Client: The target is a bacterial DUF1697 domain-containing protein.

Target sequence: MARYAAFLRGVSPMNAKMPELKRAFESAGFSEVRTLLSSGNVVFSARKAPNQAIADKAERVMKRELPTAFVAFVRAQEELEELVATSVFDRFRLAEGSKRVVTFLREPSAKTVTLPPERDGARILATEGLHALSAYVPSPGDPAFMRLIERTFGKDVTTRTWDTVAKVLKAACE

Starting minibinder: MTKEETMKKFQEIFNYYEENGIKEISNETFMFFILVKFPDNDDKKEDYLLEFKKEVEKEGYSFYF

The two are predicted to dock like this:
Amino acid sequence: MARYAAFLRGVSPMNAKMPELKRAFESAGFSEVRTLLSSGNVVFSARKAPNQAIADKAERVMKRELPTAFVAFVRAQEELEELVATSVFDRFRLAEGSKRVVTFLREPSAKTVTLPPERDGARILATEGLHALSAYVPSPGDPAFMRLIERTFGKDVTTRTWDTVAKVLKAACE
Amino acid sequence: MTKEETMKKFQEIFNYYEENGIKEISNETFMFFILVKFPDNDDKKEDYLLEFKKEVEKEGYSFYF
């Protein structure tokens, strides 16, 4: 058995309740299922398999059990441990009030990908494997940061604050 | 946090859309700002968020996946 987290794109209380997500993941045969926050973060145990195989299984179950199926970005606990250990944020002088942010990618970024310049107070700092690491000073509701992410990486991504990722890892380790 | 305090924070996020005349709201983007604005220790925000969504939908706004 291995420990995984699923980050679900587009979940809100308006389209799924956390107990419904928990029951759906349990019905897939995943064990020790815990949901975190209203944005659709799920930690669970499963037999070791490629992340995409785990994601496909979760997505199939959500299509069957829920009114809305969500796209899943799955990471093993060990991958989250490596992510949280990153030094990327330490290499940059971040403005006061900045939020550190992680974008989960479907495919690794190429090493030579040119990151866009800073736009509207937001900056993508680096990519590491399946993750883009960013910082910005929030302007609530303003989509500029999320538009920058979409223009750079497309729509097949999902984004979380650094604090959320840390909480998910902590829950996975318990 | 009270319902009134919670609704005010939702409104702060929503003001951007009103001020800019944006009627179609990305669910992914809106929920990202909910996470930014709310500590994880507020268990009641889900029901209040659903209520808020219904109210703004009456005003012609929509949320897309």

Consultant: All structures here, and every effect of a substitution on binding, are computed rather than measured.

Client: What does changing the binder's Phe65 to Gly do?

Consultant: It is predicted to be neutral. Neither version can be placed reliably on the target, so this loop position has no contacts to interpret. Phe65 stays.

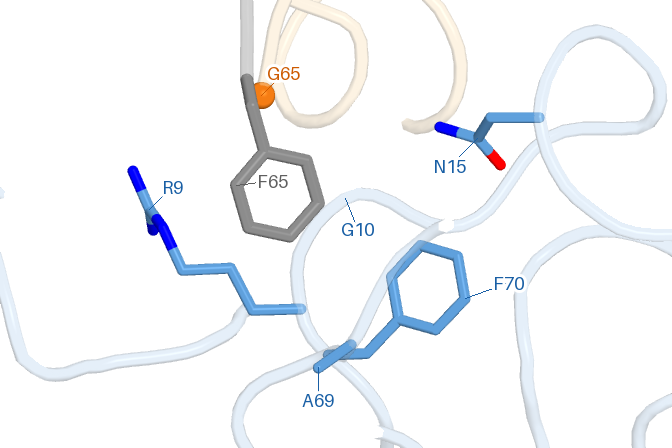
Phe65 to Gly near target Arg9, Gly10 and Phe70, with the old side chain gray, the new residue orange and target residues blue. Dashes in these pictures mark polar contacts in a single prediction; the text counts only contacts that most of the models share.

Client: And Asp40 to Phe, in a binder loop?

Consultant: The prediction is again neutral. Trading a charge for an aromatic ring leaves the binding mode uncertain, and the starting design stands.

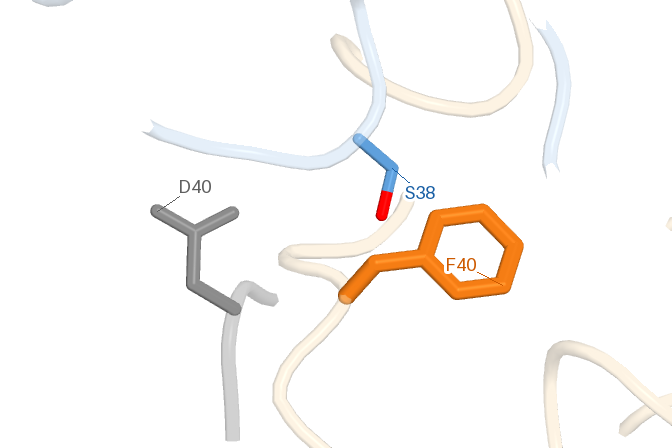
Asp40 to Phe near target Ser38, with the old binder laid onto the new pose.

Client: What about Tyr17 to Asn, in the binder's first helix?

Consultant: That is predicted to be deleterious, so it is dropped. Asparagine generally suits helices poorly, but neither complex is dependable enough to show a cause.

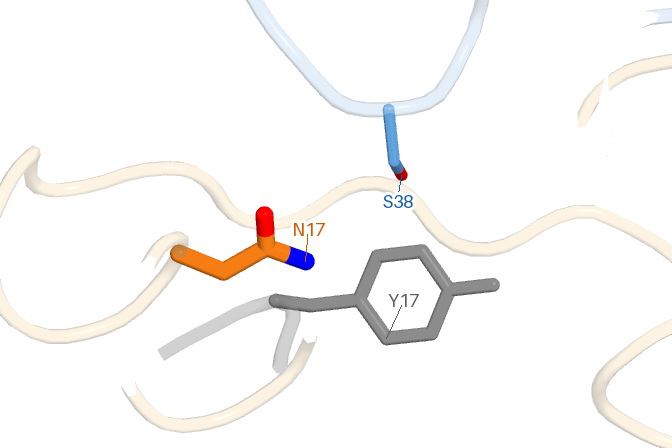
Tyr17 to Asn near target Ser38, with the old binder superimposed on the new pose.

Client: Next door, Tyr16 to Gln?

Consultant: This substitution is predicted to be neutral. The binder still has no settled position on the target, and Tyr16 is retained.

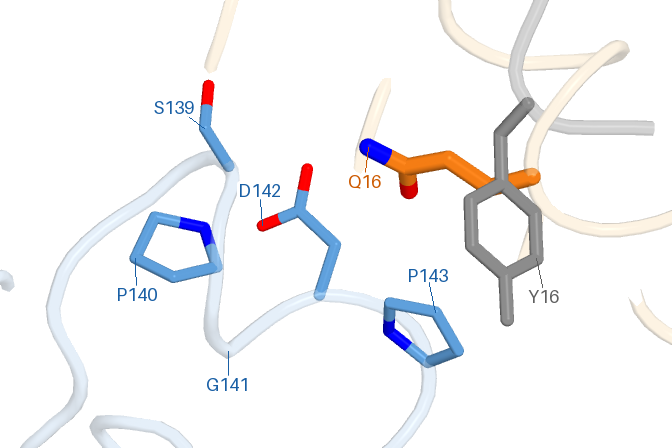
Tyr16 to Gln beside target residues Ser139 to Pro143.

Client: How does Tyr17 to Glu fare?

Consultant: A deleterious effect is predicted, with no trustworthy contacts to explain it. Since asparagine and glutamate both fall behind, the tyrosine ring may help support the binder's fold. It stays.

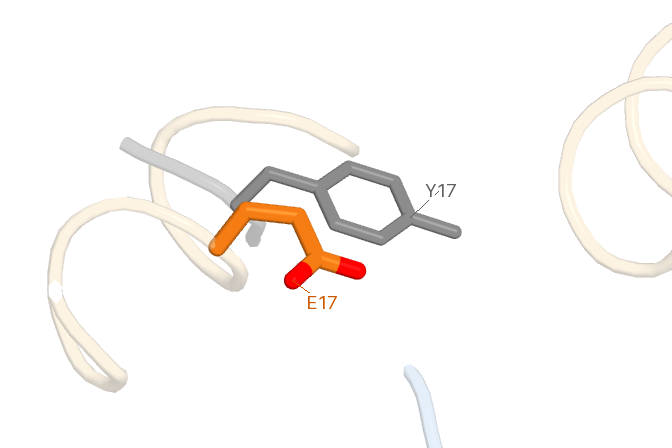
Tyr17 to Glu, with the old binder laid onto the new pose and no target residue close enough to draw.

Client: And Phe33 to Gln, in the binder's second helix?

Consultant: It is predicted to be beneficial. The binder now adopts a credible pose, in which Gln33 hydrogen-bonds to the backbone of target Gly141. An amide can pair with a loop's backbone as a phenyl ring cannot, which may explain the gain. This candidate becomes the best design so far.

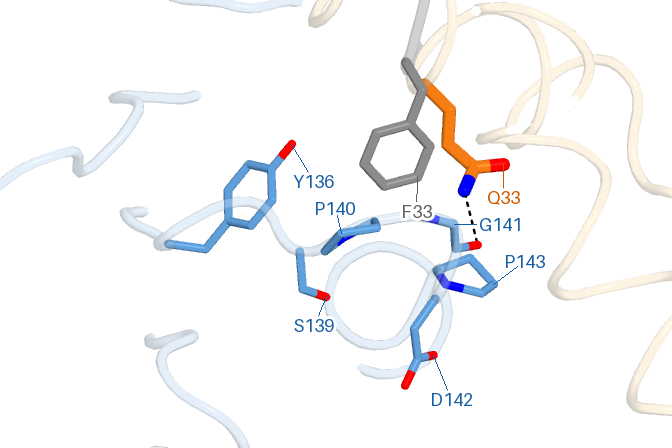
Phe33 to Gln near target Tyr136, Pro140, Gly141 and Asp142.

Client: On that design, what does Glu28 to Lys do?

Consultant: It is predicted to be strongly deleterious. Binder Glu28 lies against target Arg9 and Thr158, hydrogen-bonding to Thr158 and the backbones of Gly10 and Thr159. With lysine, the pose becomes uncertain. The site probably needs a hydrogen-bond acceptor and disfavors positive charge beside the arginine, so Glu28 is kept.

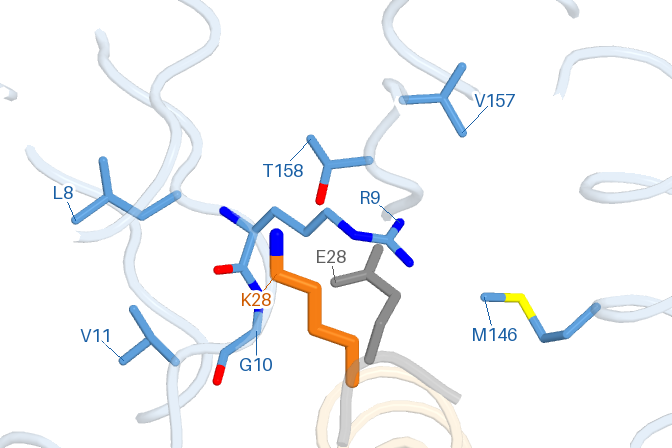
Glu28 to Lys near target Arg9, Gly10 and Thr158, with the variant laid onto the earlier design's pose.

Client: What about Asn41 to Phe, in the loop after that helix?

Consultant: The predicted effect is strongly beneficial. Asparagine only grazes target Leu37 and Ser38, whereas phenylalanine rests against both, plausibly burying the leucine's nonpolar surface. Elsewhere, binder Asn27 gains a hydrogen bond to target Ser12, and binder Gln33 and Leu35 settle against target Gly141 and Leu37, respectively. Binder Tyr16 loses its hydrogen bond to target Arg147. Phe41 is carried forward.

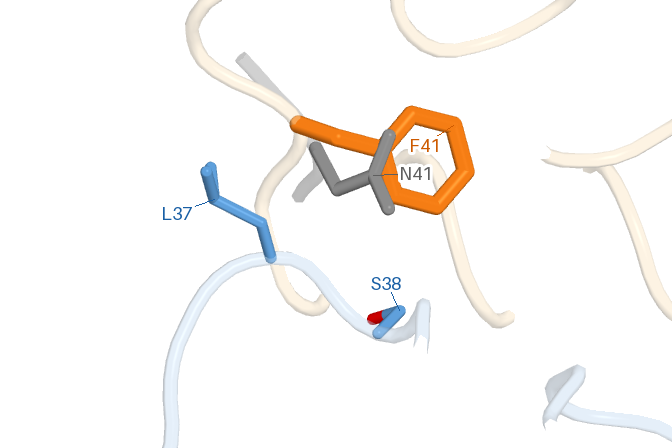
Asn41 to Phe beside target Leu37 and Ser38.

Client: Back in the second helix, Met31 to Thr?

Consultant: That is predicted to be deleterious. Methionine spans target Ser12, Pro13, Ser38 and Ser39, while threonine merely brushes Val11 and Ser39. Among other shifts, binder Glu28 moves its salt bridge from target Arg160 to Arg9. Threonine seems too short to bridge these target loops, so Met31 remains.

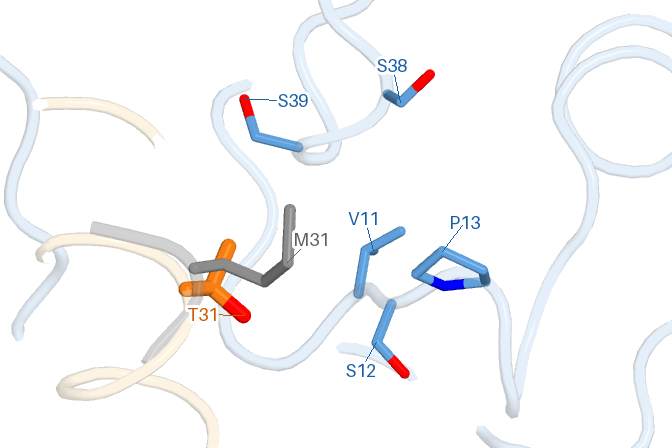
Met31 to Thr among target Val11, Ser12, Pro13, Ser38 and Ser39.

Client: And Leu35 to Val, a turn further along?

Consultant: This too is predicted to be deleterious. Leucine reaches target Leu37, but valine only skims Ser39, Thr161 and Thr164, and binder Glu28 loses its salt bridge to target Arg160. Valine's shorter reach and poorer fit in helices could both contribute. Leu35 stays.

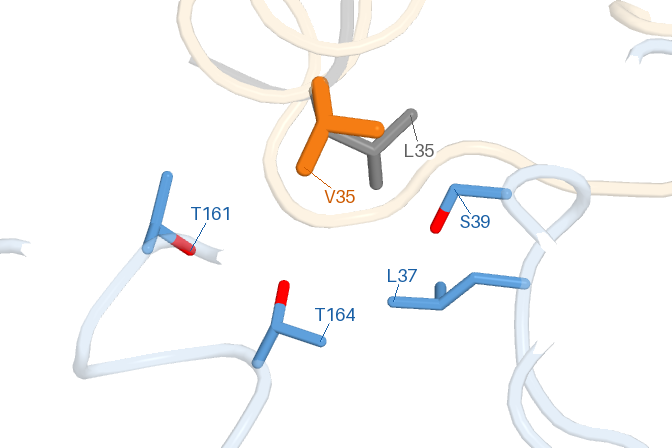
Leu35 to Val near target Leu37, Ser39, Thr161 and Thr164.

Client: What happens with Phe41 to Val?

Consultant: The prediction is deleterious, so Phe41 is retained. The ring's packing with target Leu37 and Ser38 dwindles to a glancing contact with Leu37, and binder Leu35 also loses its hold on that leucine. Taken with asparagine, this suggests that the position needs size as well as nonpolar character.

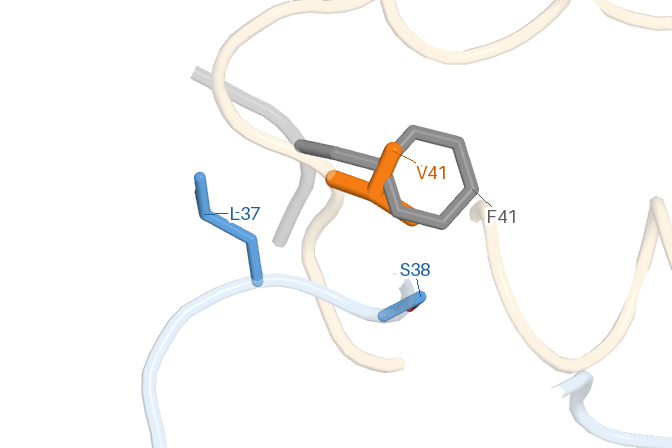
Phe41 to Val beside target Leu37 and Ser38.

Client: At the binder's C-terminus, Phe65 to Asn?

Consultant: It is predicted to be beneficial, making this candidate the best design so far. Phenylalanine contacts target Gly10 and Thr68, while asparagine keeps only Gly10, so the contacts don't explain the gain. A smaller polar group may simply suit the chain end in this pose.

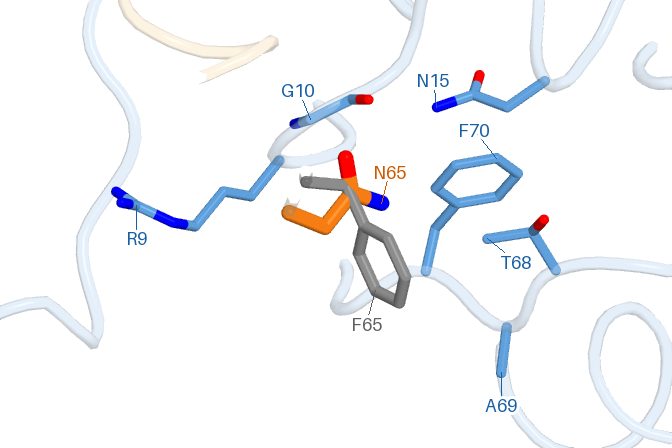
Phe65 to Asn near target Gly10, Asn15, Thr68 and Phe70.

Client: How about Asp43 to Phe, in the binder's third helix?

Consultant: That substitution is predicted to be deleterious. Aspartate only just reaches target Met18, whereas phenylalanine lies against Leu37 and Ser38, but binder Asn27 loses its hydrogen bond to target Ser12. The new ring may crowd a patch that binder Phe41 already covers. Asp43 is kept.

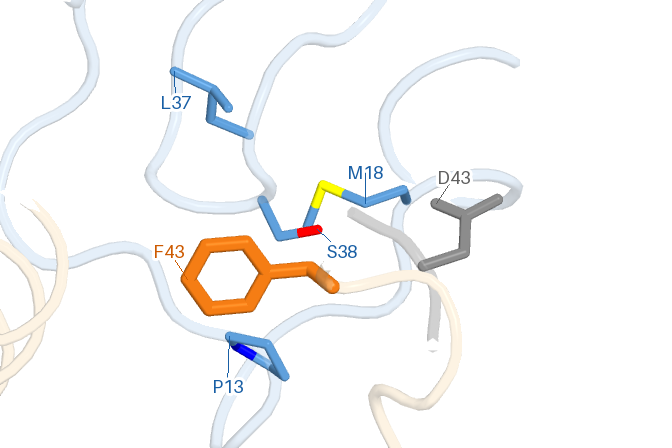
Asp43 to Phe near target Pro13, Met18, Leu37 and Ser38.

Client: And Asn65 to Tyr?

Consultant: A deleterious effect is predicted. Both residues contact target Gly10, and the differences lie elsewhere. For example, binder Asn27 swaps its hydrogen bond from target Ser12 to the Gly10 backbone, and binder Glu28 loses packing with target Thr158. With phenylalanine also behind asparagine, a bulky ring here may unsettle the neighboring interface. Glycine's neutral result, lacking a reliable pose, says little about that. Asn65 stays.

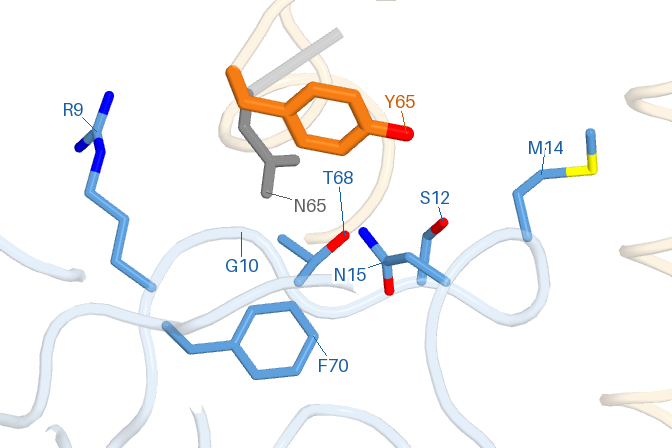
Asn65 to Tyr near target Gly10, Ser12, Met14 and Thr68.

Client: What does Glu46 to Ala do in the third helix?

Consultant: It is predicted to be beneficial. Alanine keeps the contact with target Pro13 but gives up glutamate's hydrogen bond to Ser38. That serine now bonds to the backbones of binder Asp42 and Asp43, and binder Phe41 reaches target Pro13. The small side chain probably lets this stretch sit closer, outweighing contacts lost by binder Asn27, Met31 and Leu35. Ala46 joins the best design so far.

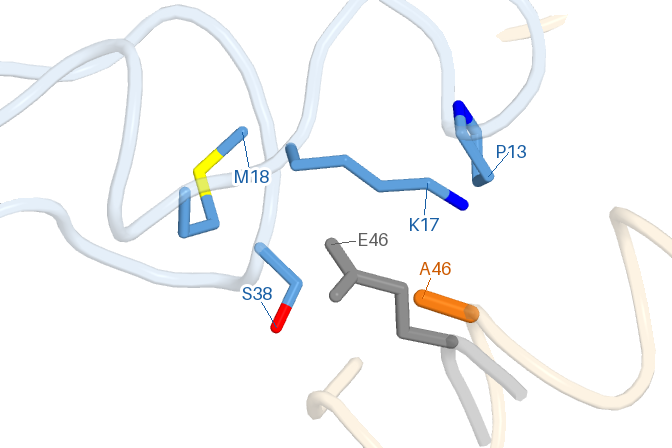
Glu46 to Ala near target Pro13, Lys17, Met18 and Ser38.

Client: And Ile13 to Met, in the binder's first helix?

Consultant: This is predicted to be neutral. Methionine nestles against target Pro140 and Gly141, which isoleucine only grazes, and binder Tyr16 and Gln33 gain hydrogen bonds to target Asp142. The added contacts bring no clear advantage, so Ile13 remains.

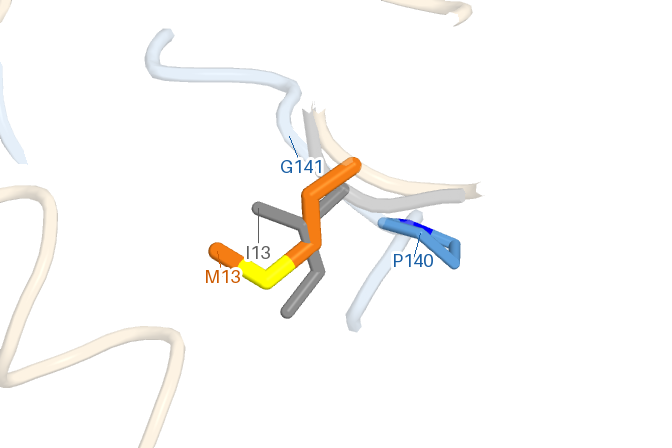
Ile13 to Met beside target Pro140 and Gly141.

Client: Which candidate ranks best overall?

Consultant: The one combining Phe33 to Gln, Asn41 to Phe, Glu46 to Ala and Phe65 to Asn. Together they are predicted to be strongly beneficial relative to the start, and the interface is modelled with confidence.

Its sequence: MTKEETMKKFQEIFNYYEENGIKEISNETFMFQILVKFPDFDDKKADYLLEFKKEVEKEGYSFYN

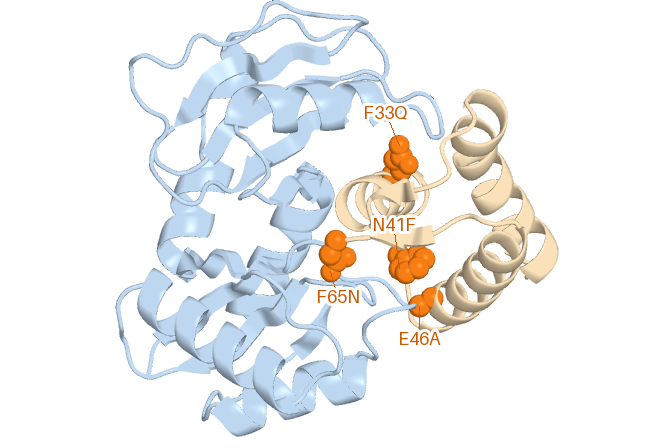
The whole final complex, with the target pale blue, the binder pale orange and side chains that differ from the start as orange spheres.

Client: So what does this target want from a binder?

Consultant: The predictions favor an interface built around the binder's second helix. That means glutamate at 28 for hydrogen bonds and a salt bridge to target Arg160, long nonpolar side chains at 31 and 35, and an amide at 33 facing the backbone of target Gly141. Leucine's advantage at 35 is seen before Ala46 is added, after which its packing with target Leu37 is lost. Binder Phe32 sits among target Val101, Tyr136, Phe145 and Met146, and binder Asp40 pairs with target Lys167, though no candidate tests either in this pose.

Beyond that helix, they favor an aromatic ring at 41 by target Pro13 and Ser38, a small residue at 46, a modest polar one at 65, and tyrosine kept at 17. They disfavor positive charge at 28, short branched side chains at 31, 35 and 41, and aromatic rings at 43 and 65.